# Mutating an antibody Fv against a HigA2-like helix-turn-helix protein

A leucine at the end of a short helix, ringed by side chains from both antibody chains, was the landmark of this site. The target was a HigA2-like helix-turn-helix domain-containing protein from Gammaproteobacteria. All structures and binding effects described here were computed, not measured.

Target: MANEIFDDVFDALEDDPVRRKNLKLRSQLMSEINAKINEGRQTQKELALILETTQPRVSALRKGKINGFRLDMLFDFSVRLGLNLSLSKVA

Starting Fv: VH: EVQLVESGGGLVQPGGSLRLSCAASGFTLDEYFVHWVRQAPGKGLEWVASISLYNGKTSYADSVKGRFTISADTSKNTAYLQMNSLRAEDTAVYYCARDLYYYSPSSGLTIFFEYWGQGTLVTVSS VL: DIQMTQSPSSLSASVGDRVTITCRASQSINNRLAWYQQKPGKAPKLLIYSASTLESGVPSRFSGSRSGTDFTLTISSLQPEDFATYYCQQLYRVLSWTFGQGTKVEIK

Modelled complex:
């Protein structure tokens, strides 16, 4: 399914459905943020200024490292990059 | 800087008990797993136990199940391994490690052991 | 359980050599494999995760690749600090994270 970013093996590791949904949304946001970054030509230094964070954290973001990037931070990053994301209820 | 420091190793007789600590600094444990991995002298690496610092879920290798208990105190940023009924084959350097959650479109969300402590030696001998 | 078989168990090489270490999984594990370097008396150090992604600070002479269930760690030009033991680890079957037996790289 195009919405599923985990596989069954990872679900055995994270068996709390609230945590799984949180991690799924963080991964989706990170993927959108990284797609936007890859469209541009900004250096890591320039990205750190735009995102109001450090170069090491930009490097971790670009490498897909989830830990340390909570939902509110990732949403703020999306706004600073000019992404027009909104929440919608999935039917 | 991320740092993990193990302590509590030493010499103990068979049947004895020992409690290992893994003190973390440079990050907060509340989102990670902590893993214990051991290495017997001259041997390879063997996973021992893991704990989720999010919800306390634990898991153990068959070789230690029922004898070892992993726990954590998030207020002290420290994980523990209580080792009971120790045997000679438990002699090893014990490392703690912190996970990394990694996402890519090709692999999905996965976990890797990113940071390791320097280890603490446990010797079980009469 | 998933068995991880490393080869060779040891090798001798000179500074500047290209070194290749192989790890074979007993079943498909996708890209869920890590490579570690361990020097005597030291903790393992993560080199490569997700089969081919270099950890931060790891020199570019290290690379990882996958062909089916065969995984390869390559050092393109061996340096004096690379003499160590190397381990692979499968991370596909959670809560049973099996390591390979190790490959010792020695000075020729």
């Amino acid at each position: 399914m195009a919405n599923e970013i985990f596989d069954d093996v990872f679900d055995a590791l994270e068996d709390d459905p609230v945590r799984r949904k949180n991690l799924k949304l963080r991964s989706q946001l990170m993927s959108e943020i990284n797609a936007k970054i890859n469209e541009g030509r900004q250096t890591q230094k320039e990205l750190a200024l735009i995102l109001e964070t450090t170069q090491p954290r930009v490097s971790a973001l670009r490498k897909g490292k989830i830990n340390g990037f909570r939902l509110d931070m990732l949403f703020d990053f999306s706004v600073r990059l000019g992404l027009n994301l909104s929440l919608s209820k999935v039917a | 800087e991320v740092q993990l420091v193990e302590s509590g190793g030493g010499l103990v007789q068979p049947g004895g008990s020992l409690r290992l600590s893994c003190a973390a600094s440079g990050f907060t444990l509340d989102e990670y797993f902590v893993h214990w991995v051991r290495q017997a002298p001259g041997k390879g690496l063997e996973w021992v136990a893991s704990i989720s610092l999010y919800n306390g879920k634990t898991s153990y290798a068959d070789s230690v199940k029922g004898r070892f208990t992993i726990s954590a105190d998030t207020s002290k940023n420290t994980a523990y391994l209580q080792m009971n009924s120790l045997r000679a084959e438990d002699t090893a350097v014990y490392y703690c490690a912190r996970d990394l959650y990694y996402y890519s479109p090709s692999s999905g969300l996965t976990i890797f052991f990113e940071y390791w402590g320097q280890g603490t030696l446990v010797t079980v001998s009469s | 359980d998933i068995q991880m078989t490393q080869s060779p168990s040891s090798l001798s090489a000179s500074v500047g050599d290209r070194v290749t270490i192989t790890c074979r999984a007993s079943q498909s594990i996708n890209n869920r494999l890590a490579w570690y370097q361990q020097k005597p008396g030291k903790a393992p150090k993560l080199l490569i995760y997700s089969a081919s992604t270099l950890e931060s600070g790891v020199p570019s002479r290290f690379s990882g690749s996958r062909s089916g269930t065969d995984f390869t760690l390559t050092i393109s030009s061996l340096q004096p600090e690379d003499f160590a033991t190397y381990y692979c680890q499968q991370l596909y079957r959670v809560l049973s994270w099996t390591f390979g037996q190790g490959t010792k790289v020695e000075i020729k």

Numbering runs sequentially along each chain. Binder residues are marked VH or VL, and unmarked residues belong to the target. Each mutant was compared with its parent, the best design up to that point.

Mutant 1. VH Y103L replaced a CDR-H3 tyrosine that lay against I5, S27 and I66. With it, predicted binding ended up about level with the parent's, and the parent stayed. Leucine kept the backbone hydrogen bond to G64 and lost I5 but reached M30 and S31, apparently an even trade.

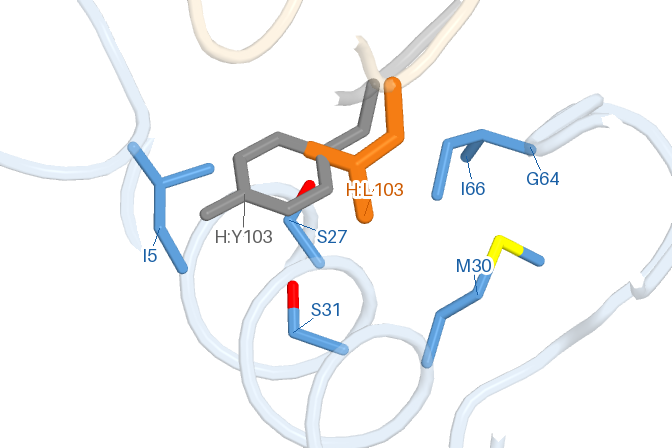
VH Y103L beside I5, S27, M30, S31 and I66, with the old side chain gray, the new one orange and target residues blue. These views use one predicted model apiece and draw its polar contacts as dashes; the text follows the consensus of the predictions, so the two can differ.

Mutant 2. VH F33L/L109Y with VL Y49K/L95F changed residues that respectively touched L13, met the F6, F10 and L23 patch, leaned on K65 and grazed L13. The prediction flagged it as probably far looser, and it was dropped. No reliable pose emerged to show why.

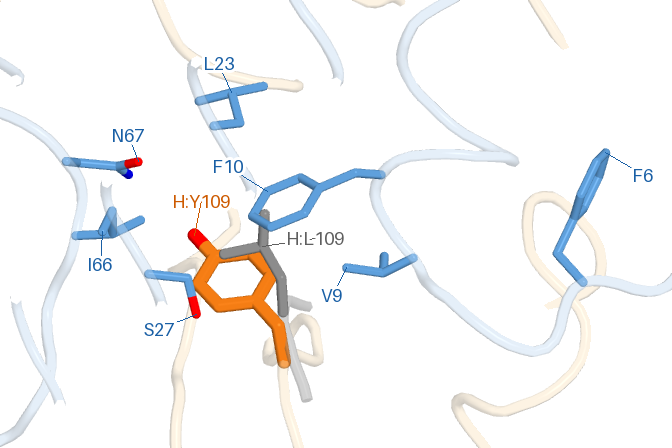
VH L109Y near F6, F10, L23 and I66.

Mutant 3. VH Y102K with VL Y49H/Y92S/R93K removed tyrosines resting on K63, K65 and V9, plus an arginine skimming V9. The modelled interface was plausibly less stable, so the parent stood. Its geometry was uncertain, though a new lysine near K63 may have been repelled.

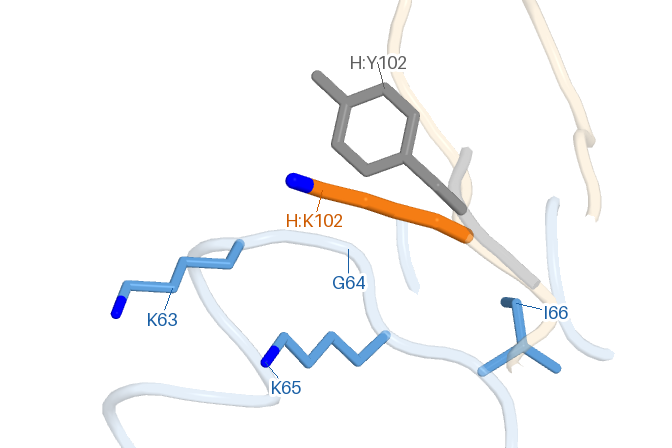
VH Y102K beside K63, G64, K65 and I66.

Mutant 4. VH D30W/T110K with VL W97I replaced a salt-bridge partner of R70, a threonine without steady contact and a tryptophan against L13. The result was a weaker predicted binder, which was set aside. It could not be placed reliably, but losing a charge pair and hydrophobic cover could both have mattered.

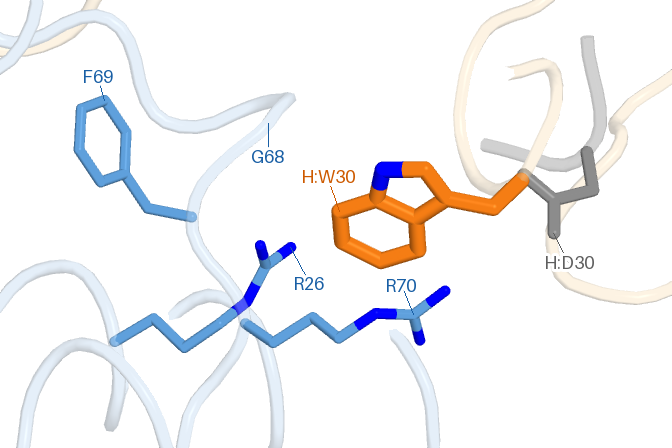
VH D30W near R26, G68, F69 and R70.

Mutant 5. VH E31I/F33L/L100Y altered the CDR-H1 glutamate bridging R26 and R70, along with side chains touching L13 and K65. It was flagged as probably far looser in the prediction and discarded. The pose was unresolved, leaving the loss of charge beside the arginines as only a suspect.

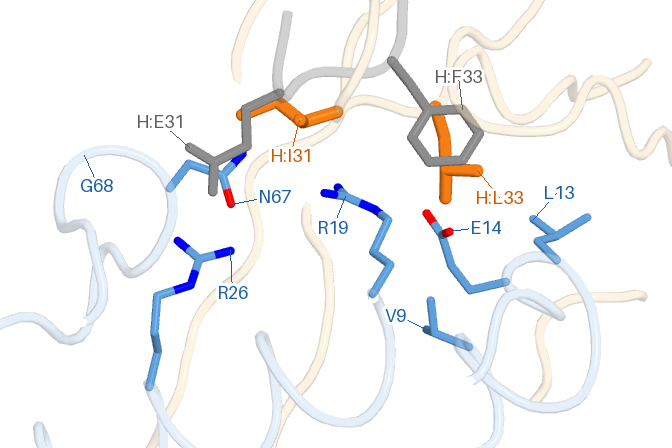
VH E31I/F33L among L13, E14, R19, R26 and N67.

Mutant 6. VH Y54Q/G108R/L109P with VL S56Q changed a tyrosine on R19, a glycine near I5, the leucine on the F10 patch and a serine near K63 and K65. The computed interface was plausibly much less stable, and the parent remained. Without a dependable structure, no single mutation could be blamed.

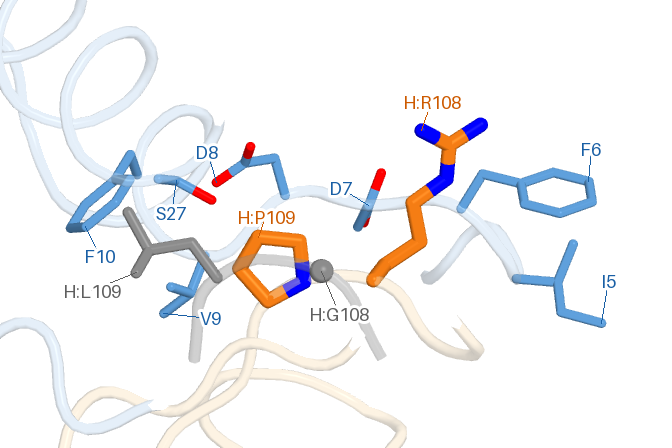
VH G108R/L109P near I5, F6, D7 and F10.

Mutant 7. VH N55S/L109P with VL Y49L replaced an asparagine brushing D15 and D16, that same leucine, whose backbone bonded to I5, and a framework tyrosine on K65. The Fv ended up a stronger predicted binder and became the parent. Proline kept only F10, and the other new residues made no steady contact. However, VH Y101 and VH I111 gained V9, and VL L95 settled on L13. Proline may have favorably constrained CDR-H3, although it was never tested alone and had not rescued mutant 6.

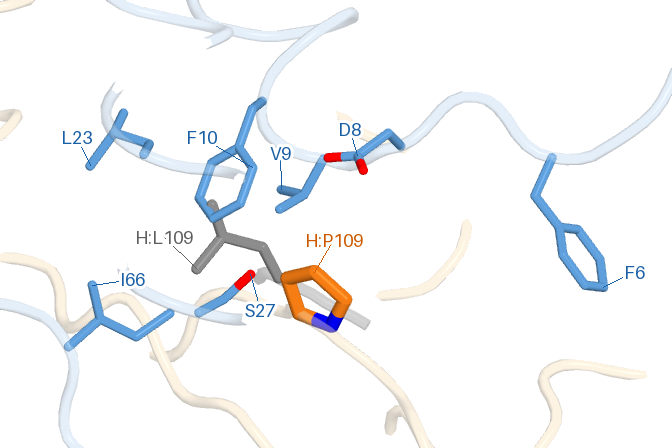
VH L109P beside F6, V9, F10 and L23.

Mutant 8. VH E31N/Y32A/P109L/I111V changed the arginine-bridging glutamate, a tyrosine on N67, the proline on F10 and an isoleucine on V9 and L13. The prediction marked it as probably looser, and it was not kept. The pose shifted, and the new CDR-H1 residues hardly reached the target. VH L109 added L23 and K24, and VH D30 paired with R26, but this apparently did not repay the lost salt bridges.

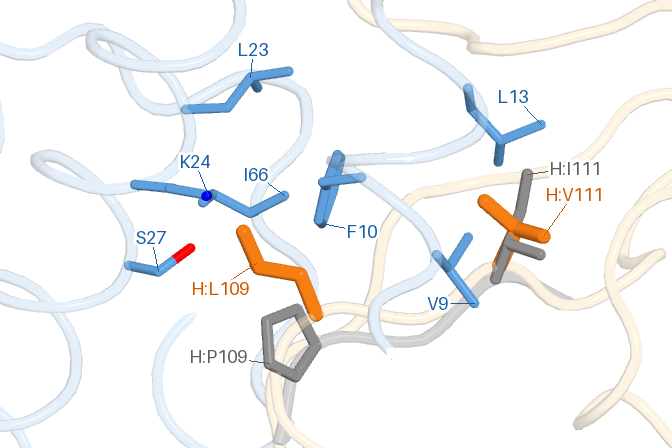
VH P109L/I111V near V9, F10, L13, L23 and K24.

Mutant 9. VH S55N restored the CDR-H2 asparagine where serine had no steady contact. The modelled interface was plausibly more stable, making this the parent. Asparagine hydrogen-bonded to D15 and VH Y101 regained packing on E14, while VH K57 lost its salt bridge to D15. The longer amide probably reached a carboxylate that serine could not.

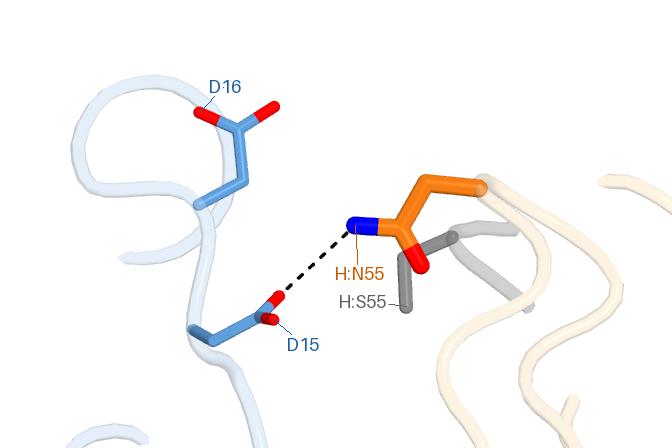
VH S55N beside D15 and D16.

Mutant 10. VH Y103L/S107D with VL L54A/S56E changed a tyrosine on S31 and I66, a serine without steady contact, a leucine whose backbone bonded to K63 and a serine grazing K63. Together they gave a far stronger predicted binder, which was carried forward. VH L103 nestled among S27, M30, S31, G64 and I66, and VL E56 formed a salt bridge with K63. VL A54 kept the backbone bond, while VH D107 only brushed D7. The new charge pair was an attractive explanation, since VH Y103L alone had been neutral earlier, but it was not isolated.

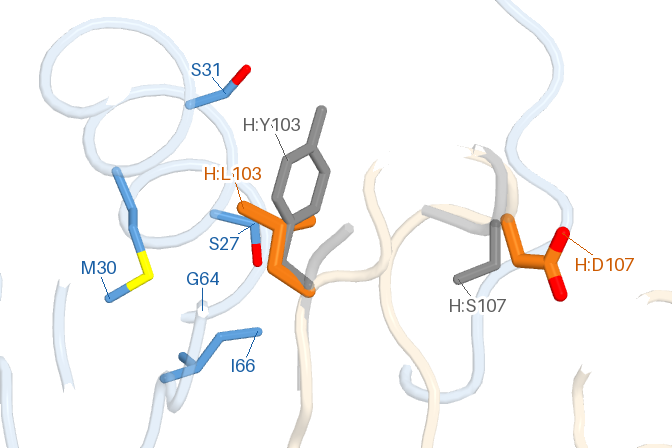
VH Y103L/S107D with S27, M30, S31, G64 and I66.

Mutant 11. VH Y54N with VL N30G/E55V/Y92S replaced a tyrosine on D16 and R19, an asparagine skimming D7, a glutamate paired with K65 and a tyrosine lacking steady contact. Predicted to be probably far looser, it was dropped. VH N54 retained only R19, VL V55 lost K65, and VH E31 lost its backbone bond to R19. Less aromatic cover and a missing charge pair likely both contributed.

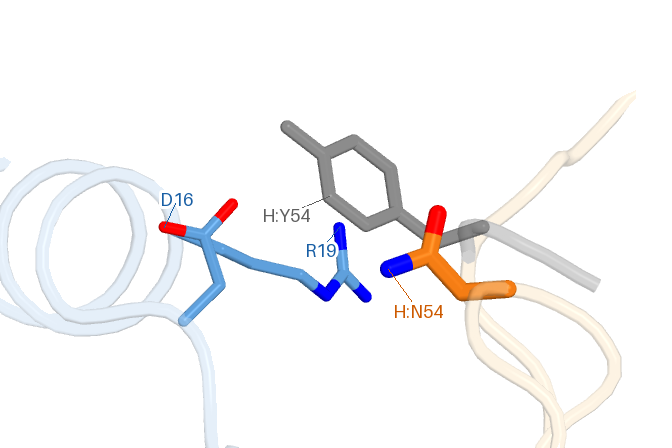
VH Y54N beside D16 and R19.

Mutant 12. VH F33L/Y102H/E114D altered a ring on L13 and E14, a ring on K63 and another salt-bridge partner of K65. The computed interface was plausibly far less stable, and the parent stayed. Histidine bonded to the K63 backbone, but leucine merely grazed E14 and aspartate lost K65. Keeping hydrophobicity or charge was seemingly insufficient when the side chains became smaller.

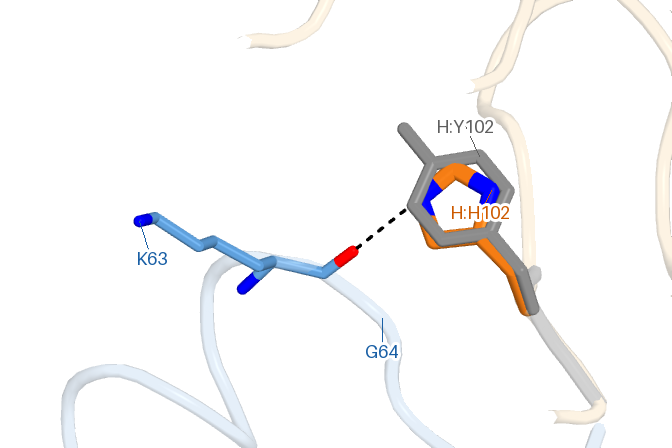
VH Y102H beside K63 and G64.

Mutant 13. VL L95M exchanged a CDR-L3 leucine that sat against L13. The swap left a weaker predicted binder and was not retained. Methionine still touched L13, while VH F33 lost E14. Branched leucine may have fitted more snugly, though the contacts explained little.

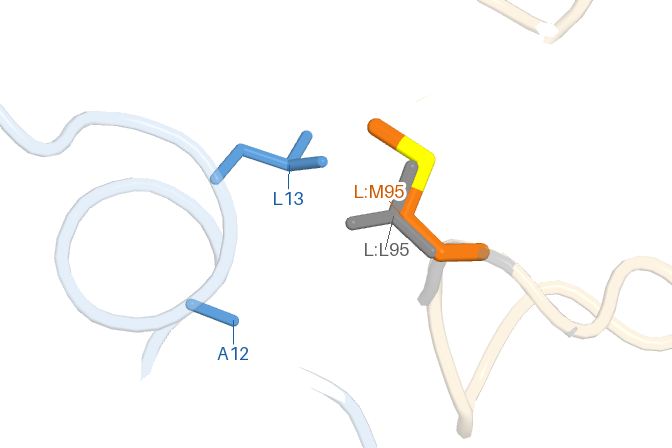
VL L95M beside A12 and L13.

Mutant 14. VH L103I moved the branch point of the side chain lodged among S27, M30, S31, G64 and I66. The prediction flagged it as probably looser, so leucine stayed. Isoleucine kept the G64 backbone bond but lost S31. Despite contacts gained elsewhere, branching nearer the backbone apparently suited this pocket less well.

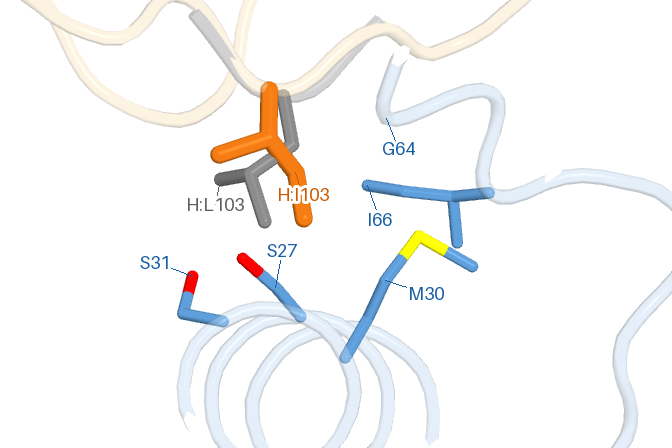
VH L103I among S27, M30, S31, G64 and I66.

Mutant 15. VH E31F/I111L with VL Y92N replaced the glutamate between R26 and R70, an isoleucine on V9 and a tyrosine without steady contact. The modelled interface was plausibly far less stable, and the mutant was discarded. No trustworthy pose was found, but phenylalanine could not have supplied the glutamate's salt bridges.

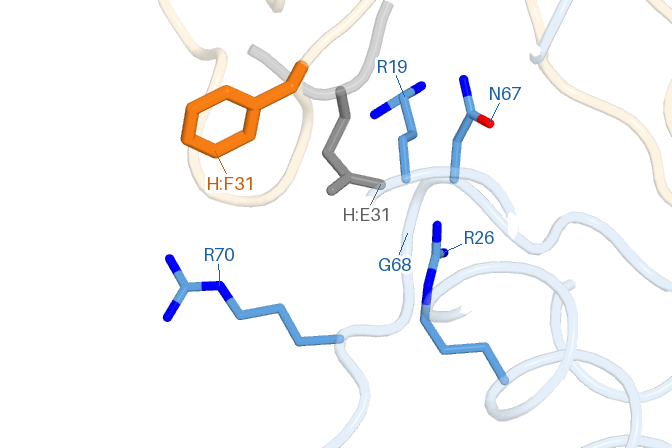
VH E31F near R19, R26, N67 and R70.

Mutant 16. VH L103Y/P109L with VL E56S restored starting residues at positions touching the M30 pocket, F10 and K63. The Fv ended up a far weaker predicted binder, and the parent stood. Tyrosine missed M30, leucine met F6, L23 and I66 instead of F10, and serine offered K63 only a hydrogen bond. VH N55 also lost its bond to D15. This suggested that the replaced residues mattered as a group, without ranking them.

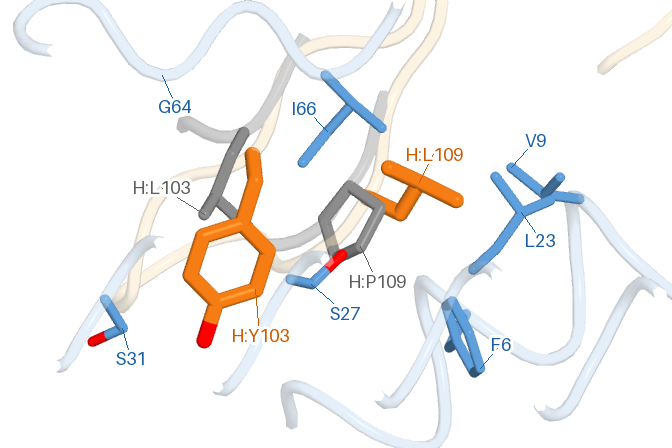
VH L103Y/P109L near F6, L23, S27, S31 and I66.

The best design was mutant 10, carrying VH Y103L/S107D/L109P and VL Y49L/L54A/S56E. It was predicted to bind far better than the starting Fv.

Final Fv: VH: EVQLVESGGGLVQPGGSLRLSCAASGFTLDEYFVHWVRQAPGKGLEWVASISLYNGKTSYADSVKGRFTISADTSKNTAYLQMNSLRAEDTAVYYCARDLYYLSPSDGPTIFFEYWGQGTLVTVSS VL: DIQMTQSPSSLSASVGDRVTITCRASQSINNRLAWYQQKPGKAPKLLILSASTAEEGVPSRFSGSRSGTDFTLTISSLQPEDFATYYCQQLYRVLSWTFGQGTKVEIK

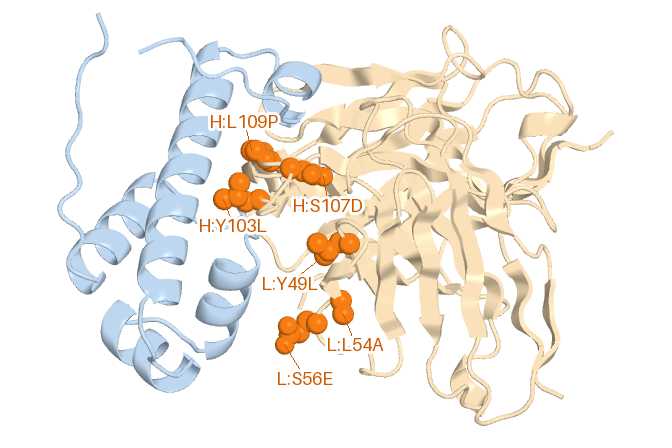
The final complex, with the target pale blue, the binder pale orange and side chains differing from the start as orange spheres.

The predictions favored acidic side chains facing the target's basic ones: VH D30 at R70, VH E31 at R26 and R70, VH E114 and VL E55 at K65, and VL E56 at K63. They also favored hydrophobic cover over V9, F10 and L13, supplied by VH F33, VH P109, VH I111, VL V94, VL L95 and VL W97. VH Y101, never mutated, spanned that patch and the I66 backbone.

Single mutations gave the firmest predicted preferences: asparagine over serine at VH 55, leucine over methionine at VL 95, and leucine over isoleucine at VH 103, where tyrosine had earlier matched leucine. The predictions disfavored neutralizing or shortening the interface acids and shrinking the rings over L13, R19 and K63, although that evidence came entirely from combined mutations.